Antibody Fv variants against an Ig-like domain

A phenylalanine on a strand of the target, an Ig-like domain-containing protein from Bilateria, marks this site. Leucines and a methionine form a hydrophobic patch with it, bordered by loops rich in basic residues.

Target: MTAGFLHFSILFGVLSVCSGSRLRQEDSPPRIVEHPSDLIVSKGEPATLNCKAEGRPTPTVEWYKDGERVETDKEDPRSHRMLLPTGSLFFLRIVHGRKSKPDEGVYVCVARNYLGEAVSHNASLEVASKCSLSL

Starting Fv: VH: QVQLVQSGAEVKKPGASVKVSCKASGYTSNKYQNNWMRQAPGQGLEWMGWIFSTTLLTTYADKFQGRVTFTLDTSISTAYMELSRLRSDDTAVYYCARIPPDSFGIWAITIWGQGTLVTVSS VL: DVVMTQSPLSLPVTLGQPASISCRSSQSLVSYDGDNLLHWYLQKPGQSPQLLIYEASNRFSGVPDRFSGSGSGTDFTLKISRVEAEDVGVYYCMQNLFIPYTFGQGTKLEIK

Computed backbone of the complex, before any changes:
């Protein structure tokens, strides 16, 4: 029995050396921990829609406006919408014209890693006229 | 009235780094886009990128990506530009300049520092 | 990148005579709200650039009214109605609608 125990311990010890599963048990799917809020902004001003996501691996964040993916940074042909490292969407200056209103709409942020995705609450971005509006 | 005062001229060897400071004085907004430009001797102006004061978001021109870092210390109203792995074609006057965005303001660079000559020679 | 092309690159002018500088962009500089994000700067000898005209046609504070800007889209013009000795320097057009921000090559104005 002592020899059997040593062989079992050696075999069990060799199997225990495959302990890499600990790193995978620490992984987690994305969660949105800070959702964007509705904004009323003026054209020409900077603005931020907040989004913070947690997960392991650190999730990637994308934004959607009215169901369409928002192009940011170099993908944005007008270079006025930027993705912050935190996942928030930053508008360098709000663009609002008579015929084109690219920034106004309903936004969500989506966080993704290989374990899944998380979708934020809706947040509306509304551009005020020259007269101030109170809600 | 805002003034931008930059650090003094520097002489560097190839491979070194340089850090240029840009201090704002006078009445200043806390919302501004701090731009960096350079001008090689006898040449035109070249935009290097910007840092935005509230978000600290940076954007760099592609040719400087990986070699330049912009930082901002709002407690002393000072912006910094650090350029690494210097080479002789980095010899230029470096300018800081600001866009102070607001709902009634001008979306253009309105305030320039005096410039900082950086000479890179072996 | 948006290419900004100035013409002429060298501009000798007699004192008191008019001057005109052209700037052409490789893409339209009209923002979604209708503004042209094209600006004109003067760099006097030994000085930092200074803003003359913003958003194509607006004179910056303190700029003499002999300076005027015009144009839209891709074609822009800076005019000086009567050149004075203090107008000597290099004139740049600049766009900040698209990243990277880009300057024209510069137009050196000299008194002949």
């Amino acid at each position: 029995m002592t020899a059997g125990f040593l062989h079992f311990s050696i075999l069990f010890g060799v199997l225990s050396v495959c302990s890499g599963s600990r790193l995978r048990q620490e992984d987690s799917p994305p969660r949105i921990v800070e959702h964007p809020s509705d904004l009323i902004v003026s054209k020409g001003e900077p603005a931020t829609l907040n989004c913070k996501a947690e997960g392991r691996p650190t999730p990637t964040v994308e934004w959607y406006k009215d169901g369409e993916r928002v192009e940011t940074d170099k993908e944005d042909p007008r270079s006025h919408r930027m993705l912050l490292p935190t996942g928030s969407l930053f508008f360098l200056r709000i663009v609002h014209g008579r015929k084109s209103k690219p920034d106004e709409g309903v936004y969500v942020c989506v966080a993704r890693n290989y374990l899944g995705e998380a979708v934020s609450h809706n947040a509306s971005l509304e551009v005020a006229s020259k007269c101030s509006l109170s809600l | 009235q805002v003034q931008l005062v930059q650090s003094g001229a520097e002489v560097k060897k190839p491979g070194a780094s340089v850090k240029v400071s840009c201090k704002a004085s006078g009445y200043t907004s806390n919302k501004y886009q701090n731009n960096w430009m350079r001008q090689a001797p006898g040449q035109g102006l070249e935009w290097m990128g910007w840092i935005f004061s509230t978000t600290l978001l940076t954007t760099y021109a592609d040719k400087f990506q990986g070699r330049v870092t912009f930082t901002l210390d709002t407690s002393i109203s000072t912006a910094y530009m650090e350029l690494s792995r210097l080479r002789s074609d980095d010899t230029a006057v470096y300018y800081c300049a600001r866009i102070p965005p607001d709902s009634f303001g001008i979306w253009a660079i309105t305030i320039w520092g005096q410039g900082t000559l950086v000479t890179v020679s072996s | 990148d948006v290419v900004m092309t100035q013409s002429p690159l060298s501009l000798p002018v007699t004192l008191g005579q008019p001057a005109s500088i052209s700037c052409r962009s490789s893409q339209s500089l009209v923002s979604y709200d209708g503004d042209n994000l094209l600006h004109w700067y003067l760099q006097k000898p030994g000085q930092s650039p200074q803003l003359l005209i913003y958003e194509a046609s607006n004179r910056f504070s303190g700029v003499p009214d002999r300076f005027s800007g015009s144009g839209s889209g891709t074609d822009f013009t800076l005019k000086i109605s009567r050149v004075e000795a203090e107008d000597v320097g290099v004139y740049y057009c600049m766009q900040n609608l698209f990243i990277p921000y880009t300057f024209g090559q510069g137009t050196k104005l000299e008194i002949k």

All structures and outcomes here are computed, with binding judged from predicted interfaces rather than experiments. HC and LC mark the antibody's heavy and light chains, unprefixed residues belong to the target, and numbering is sequential along each chain. The starting Fv is the first lead.

1. HC F52->Y adds a hydroxyl to a CDR-H2 ring that lies against P46, F90 and L92. Predicted affinity increases, and this mutant becomes the current lead. The tyrosine has the same neighbors, so the contacts alone do not explain the gain.

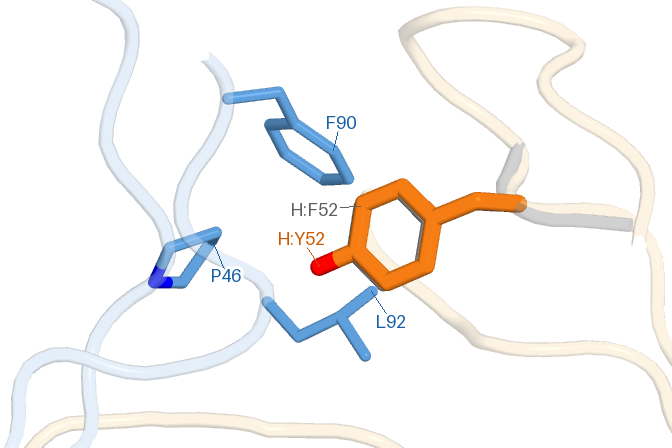
HC F52->Y beside P46, F90 and L92, with the old side chain gray, the new one orange and target residues blue. In every panel, a dashed line is a polar contact in that particular model; a bond that most other predictions lack is treated as absent in the text.

2. LC Y32->N and LC D33->V alter CDR-L1, where the tyrosine touches R78, V95 and P102, and the aspartate meets V95 and forms salt bridges with K43 and R93. The pair scores below the current lead and is dropped. The asparagine finds no stable partner, while the valine rests on V95 and P102. Losing a negative charge among basic residues is a plausible cost, though the two effects are not separated.

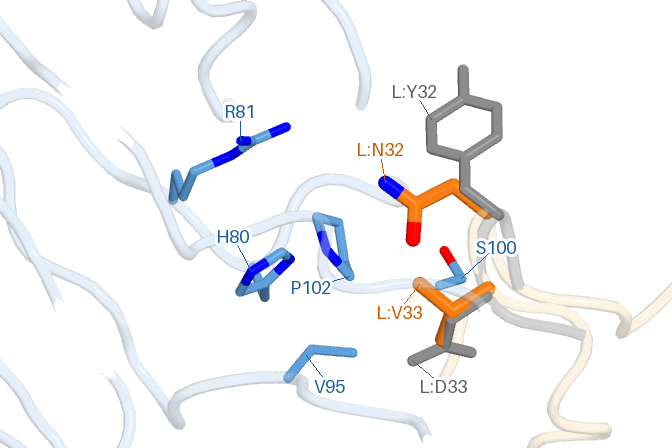
LC Y32->N and LC D33->V near H80, R81, V95, S100 and P102, with the old binder overlaid on the new pose.

3. LC L97->F and LC F98->S change CDR-L3, where the leucine contacts R78 and the phenylalanine contacts P77 and R78. The score is essentially unchanged, so the lead stays. LC F97 still meets R78, while the serine only grazes the loop. One ring may compensate for the other, or neither may matter much.

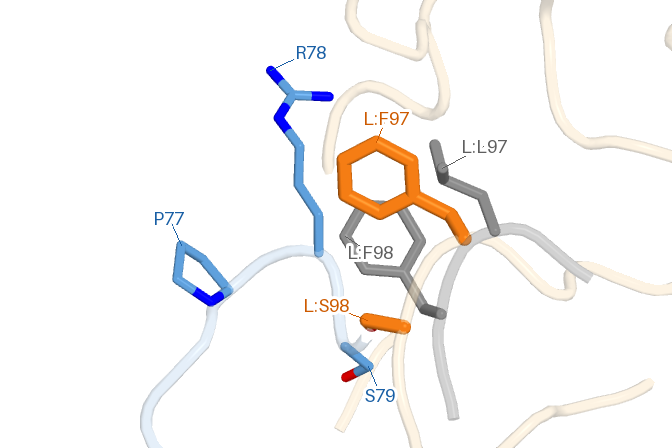
LC L97->F and LC F98->S beside P77, R78 and S79.

4. HC W107->F shrinks a CDR-H3 ring lying on L92 and R93, and LC Y32->E replaces the tyrosine against R78, V95 and P102. This mutant is far superior by the score and becomes the current lead. HC F107 keeps R93, while LC E32 touches P102 and makes a backbone hydrogen bond with S100. Elsewhere, HC Y52 hydrogen-bonds to the L92 backbone and HC K31 pairs with E45, although LC D33 loses its bridge to R93. Smaller side chains may let the Fv settle differently, but neither substitution can take the credit alone.

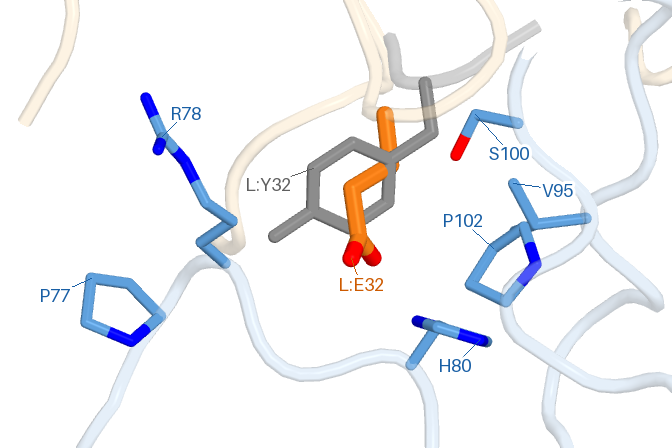
LC Y32->E among P77, R78, H80, V95, S100 and P102.

5. LC D33->S removes an aspartate that pairs with K43 and contacts V95 and H96, while LC I99->F enlarges a residue bonded backbone to backbone with P77. The combination is computed to be unfavorable and is not kept. The phenylalanine reaches M82 and L92, but the serine lacks the K43 bridge, HC Y52 loses L92, and HC K31 loses E45. The missing charge, crowding near L92, or both could be responsible.

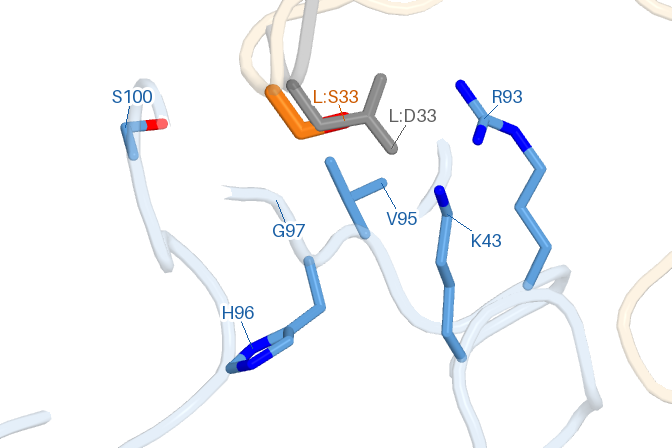
LC D33->S with K43, R93, V95, H96, G97 and S100.

6. HC P101->F and HC D102->P sit in CDR-H3, where the original proline touches E45 and P46 and the aspartate has no consistent contact. By the model, this mutant is more likely to bind, and it becomes the current lead. HC F101 lies on P46, and HC S103 and HC F104 now hydrogen-bond to E45, which loses its bridge to HC K31. Moving the proline may reshape the loop, and removing an acid near E45 may ease repulsion.

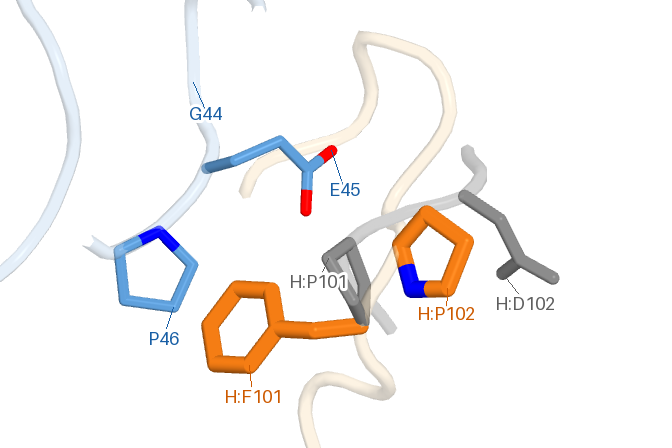
HC P101->F and HC D102->P beside G44, E45 and P46.

7. HC Y52->F and HC F107->W restore two starting residues. The tyrosine contacts P46, F90 and L92 and bonds to the L92 backbone, while HC F107 leans on R93. Predicted affinity decreases, and the lead stands. HC F52 lacks both the hydrogen bond and the P46 contact, whereas the tryptophan retains R93. The missing hydroxyl probably contributes, in line with mutant 1.

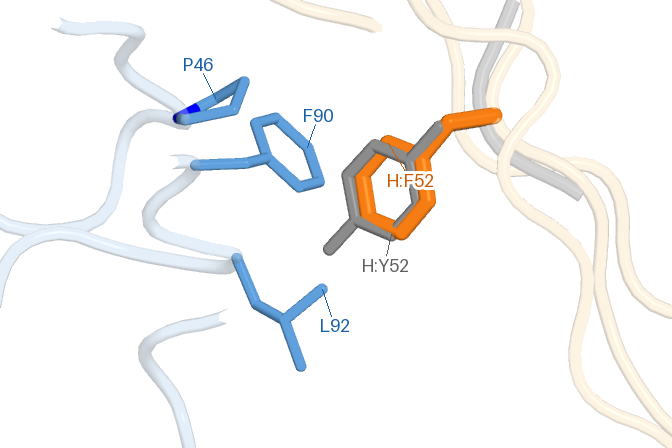
HC Y52->F beside P46, F90 and L92.

8. HC Y52->H puts a smaller, more polar ring in place of the same tyrosine on P46, F90 and L92. It is inferior by the score and is set aside. Histidine keeps P46 and F90 but loses L92, hydrogen bond included, which suggests that tyrosine's reach matters.

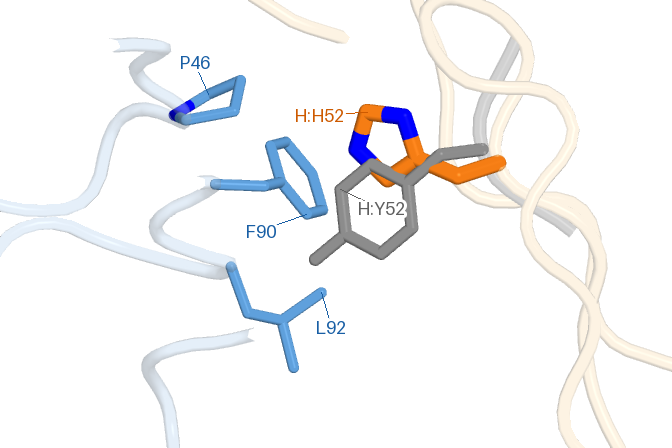
HC Y52->H with P46, F90 and L92.

9. LC E32->D shortens the acid that touches target P102. Predicted affinity holds level, and the lead keeps glutamate. The aspartate trades that contact for a salt bridge with R78 and a backbone hydrogen bond with S100, so either acid seems to suit this basic region.

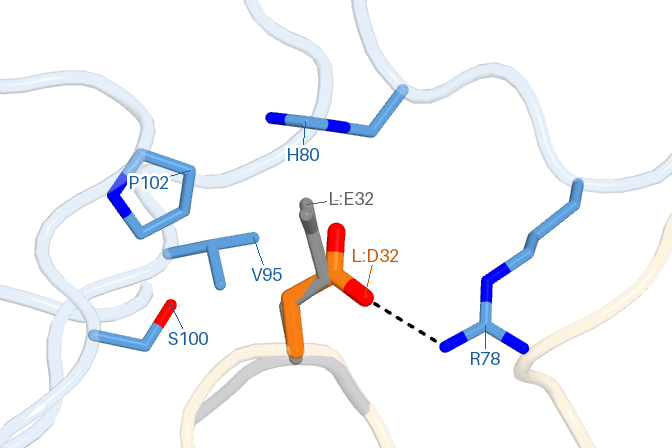
LC E32->D among R78, H80, V95, S100 and P102.

10. HC Y52->F removes the hydroxyl from the ring bonded to the L92 backbone, and LC S31->Y replaces a serine that hydrogen-bonds to R93. The mutant scores below the current lead and is dropped. Both bonds disappear, although HC F52 keeps its ring contacts and LC Y31 reaches H80 and V95. The added packing apparently does not repay the lost polar interactions.

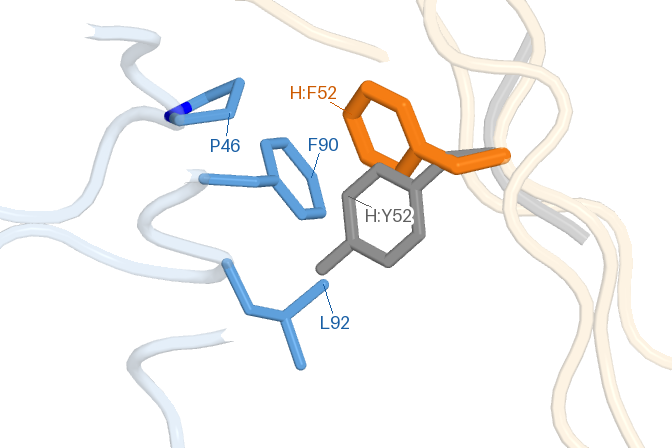
HC Y52->F against P46, F90 and L92.

11. LC I99->L changes the branching of the residue whose backbone bonds to that of P77. The computed effect is neutral, and isoleucine stays. The bond persists, as expected for a main-chain interaction.

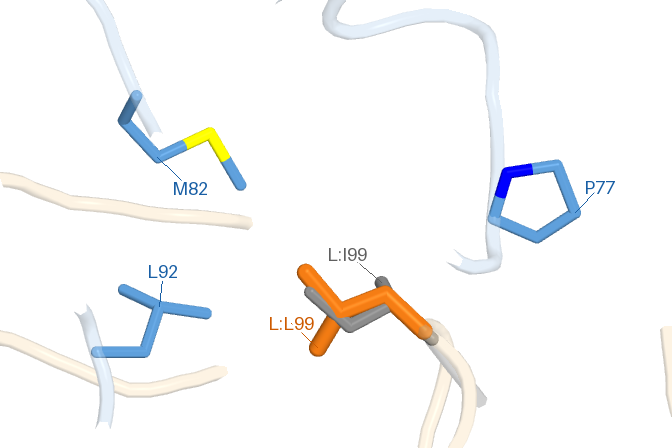
LC I99->L near P77, M82 and L92.

12. HC S103->M replaces a serine hydrogen-bonded to E45, and LC F98->Y adds a hydroxyl to the ring on P77 and R78. The model rates this mutant less likely to bind, so neither is kept. Methionine touches G44 and retains a backbone bond to E45, but the serine's side-chain bond and the HC F104 backbone bond are gone. Since LC Y98 keeps the same partners, a disturbed CDR-H3 is the likelier cause.

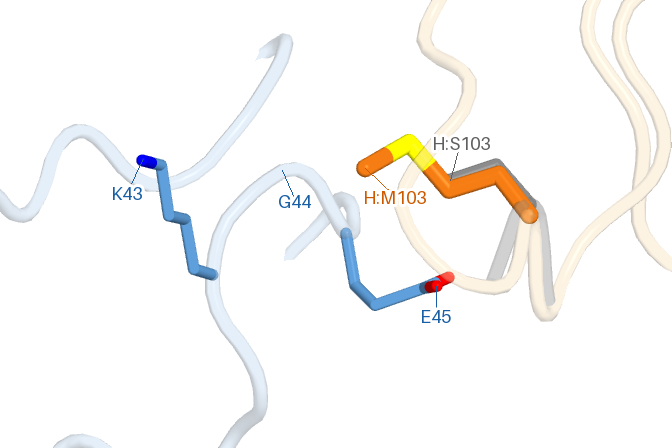
HC S103->M beside K43, G44 and E45.

13. HC P102->Y replaces a proline that only brushes E45. It scores about level with the current lead, which is retained. The tyrosine is just as peripheral. HC F104 gains S129 and K130, perhaps offsetting the loss of the HC S103 side-chain bond and of some CDR-H2 packing on M82 and L84.

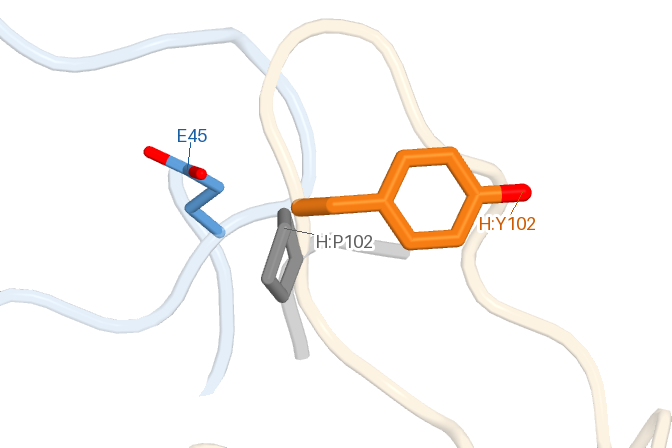
HC P102->Y near E45.

14. LC I99->M puts a flexible side chain on the residue that shares a backbone bond with P77. Predicted affinity is about the same, and the lead is unchanged. Methionine preserves the bond and adds no contact, which probably explains the tie.

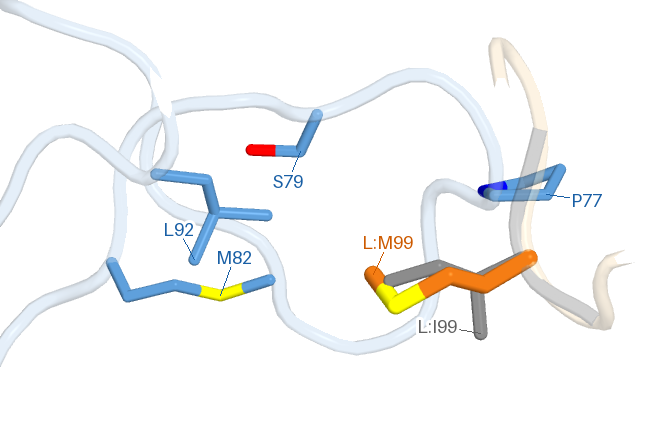
LC I99->M near P77, S79, M82 and L92.

15. HC F104->Y adds a hydroxyl to a residue whose backbone bonds to E45. The score shows no real difference, and phenylalanine stays. The tyrosine only skims E45 and K130, suggesting that this backbone bond alone is dispensable.

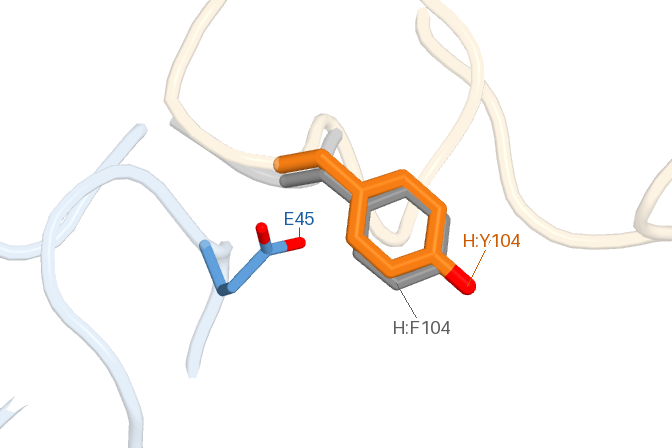
HC F104->Y beside E45.

The best design overall is mutant 6, which carries HC F52->Y, HC P101->F, HC D102->P, HC W107->F and LC Y32->E. It scores far above the start, and its interface is predicted with confidence.

Final Fv: VH: QVQLVQSGAEVKKPGASVKVSCKASGYTSNKYQNNWMRQAPGQGLEWMGWIYSTTLLTTYADKFQGRVTFTLDTSISTAYMELSRLRSDDTAVYYCARIPFPSFGIFAITIWGQGTLVTVSS VL: DVVMTQSPLSLPVTLGQPASISCRSSQSLVSEDGDNLLHWYLQKPGQSPQLLIYEASNRFSGVPDRFSGSGSGTDFTLKISRVEAEDVGVYYCMQNLFIPYTFGQGTKLEIK

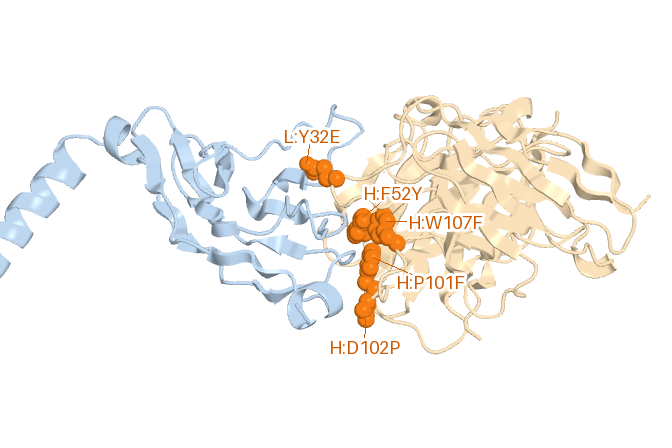
The final complex, with the target pale blue, the binder pale orange and side chains that differ from the start as orange spheres.

The predictions favor covering M82, L84, F90 and L92 with largely nonpolar CDR-H2 side chains, here HC W50, HC Y52, HC T55 and HC L57. The clearest preference is tyrosine at HC 52, which can both pack and bond to the L92 backbone. Phenylalanine and histidine score lower there.

In CDR-H3, they favor HC F101 on P46 followed by proline or tyrosine, a small hydrogen-bonding residue at HC 103 facing E45, and phenylalanine at HC 107 against R93. In CDR-L1, they favor serine at LC 31 for R93, an acid at LC 32, and aspartate at LC 33, which joins LC D35 in pairing with K43. Most of these preferences rest on paired substitutions and are less certain.

LC 99 accepts isoleucine, leucine or methionine, and HC 104 accepts phenylalanine or tyrosine. By the model, the combinations to avoid are those that neutralize LC D33 or put bulky residues in place of the serines at LC 31 and HC 103.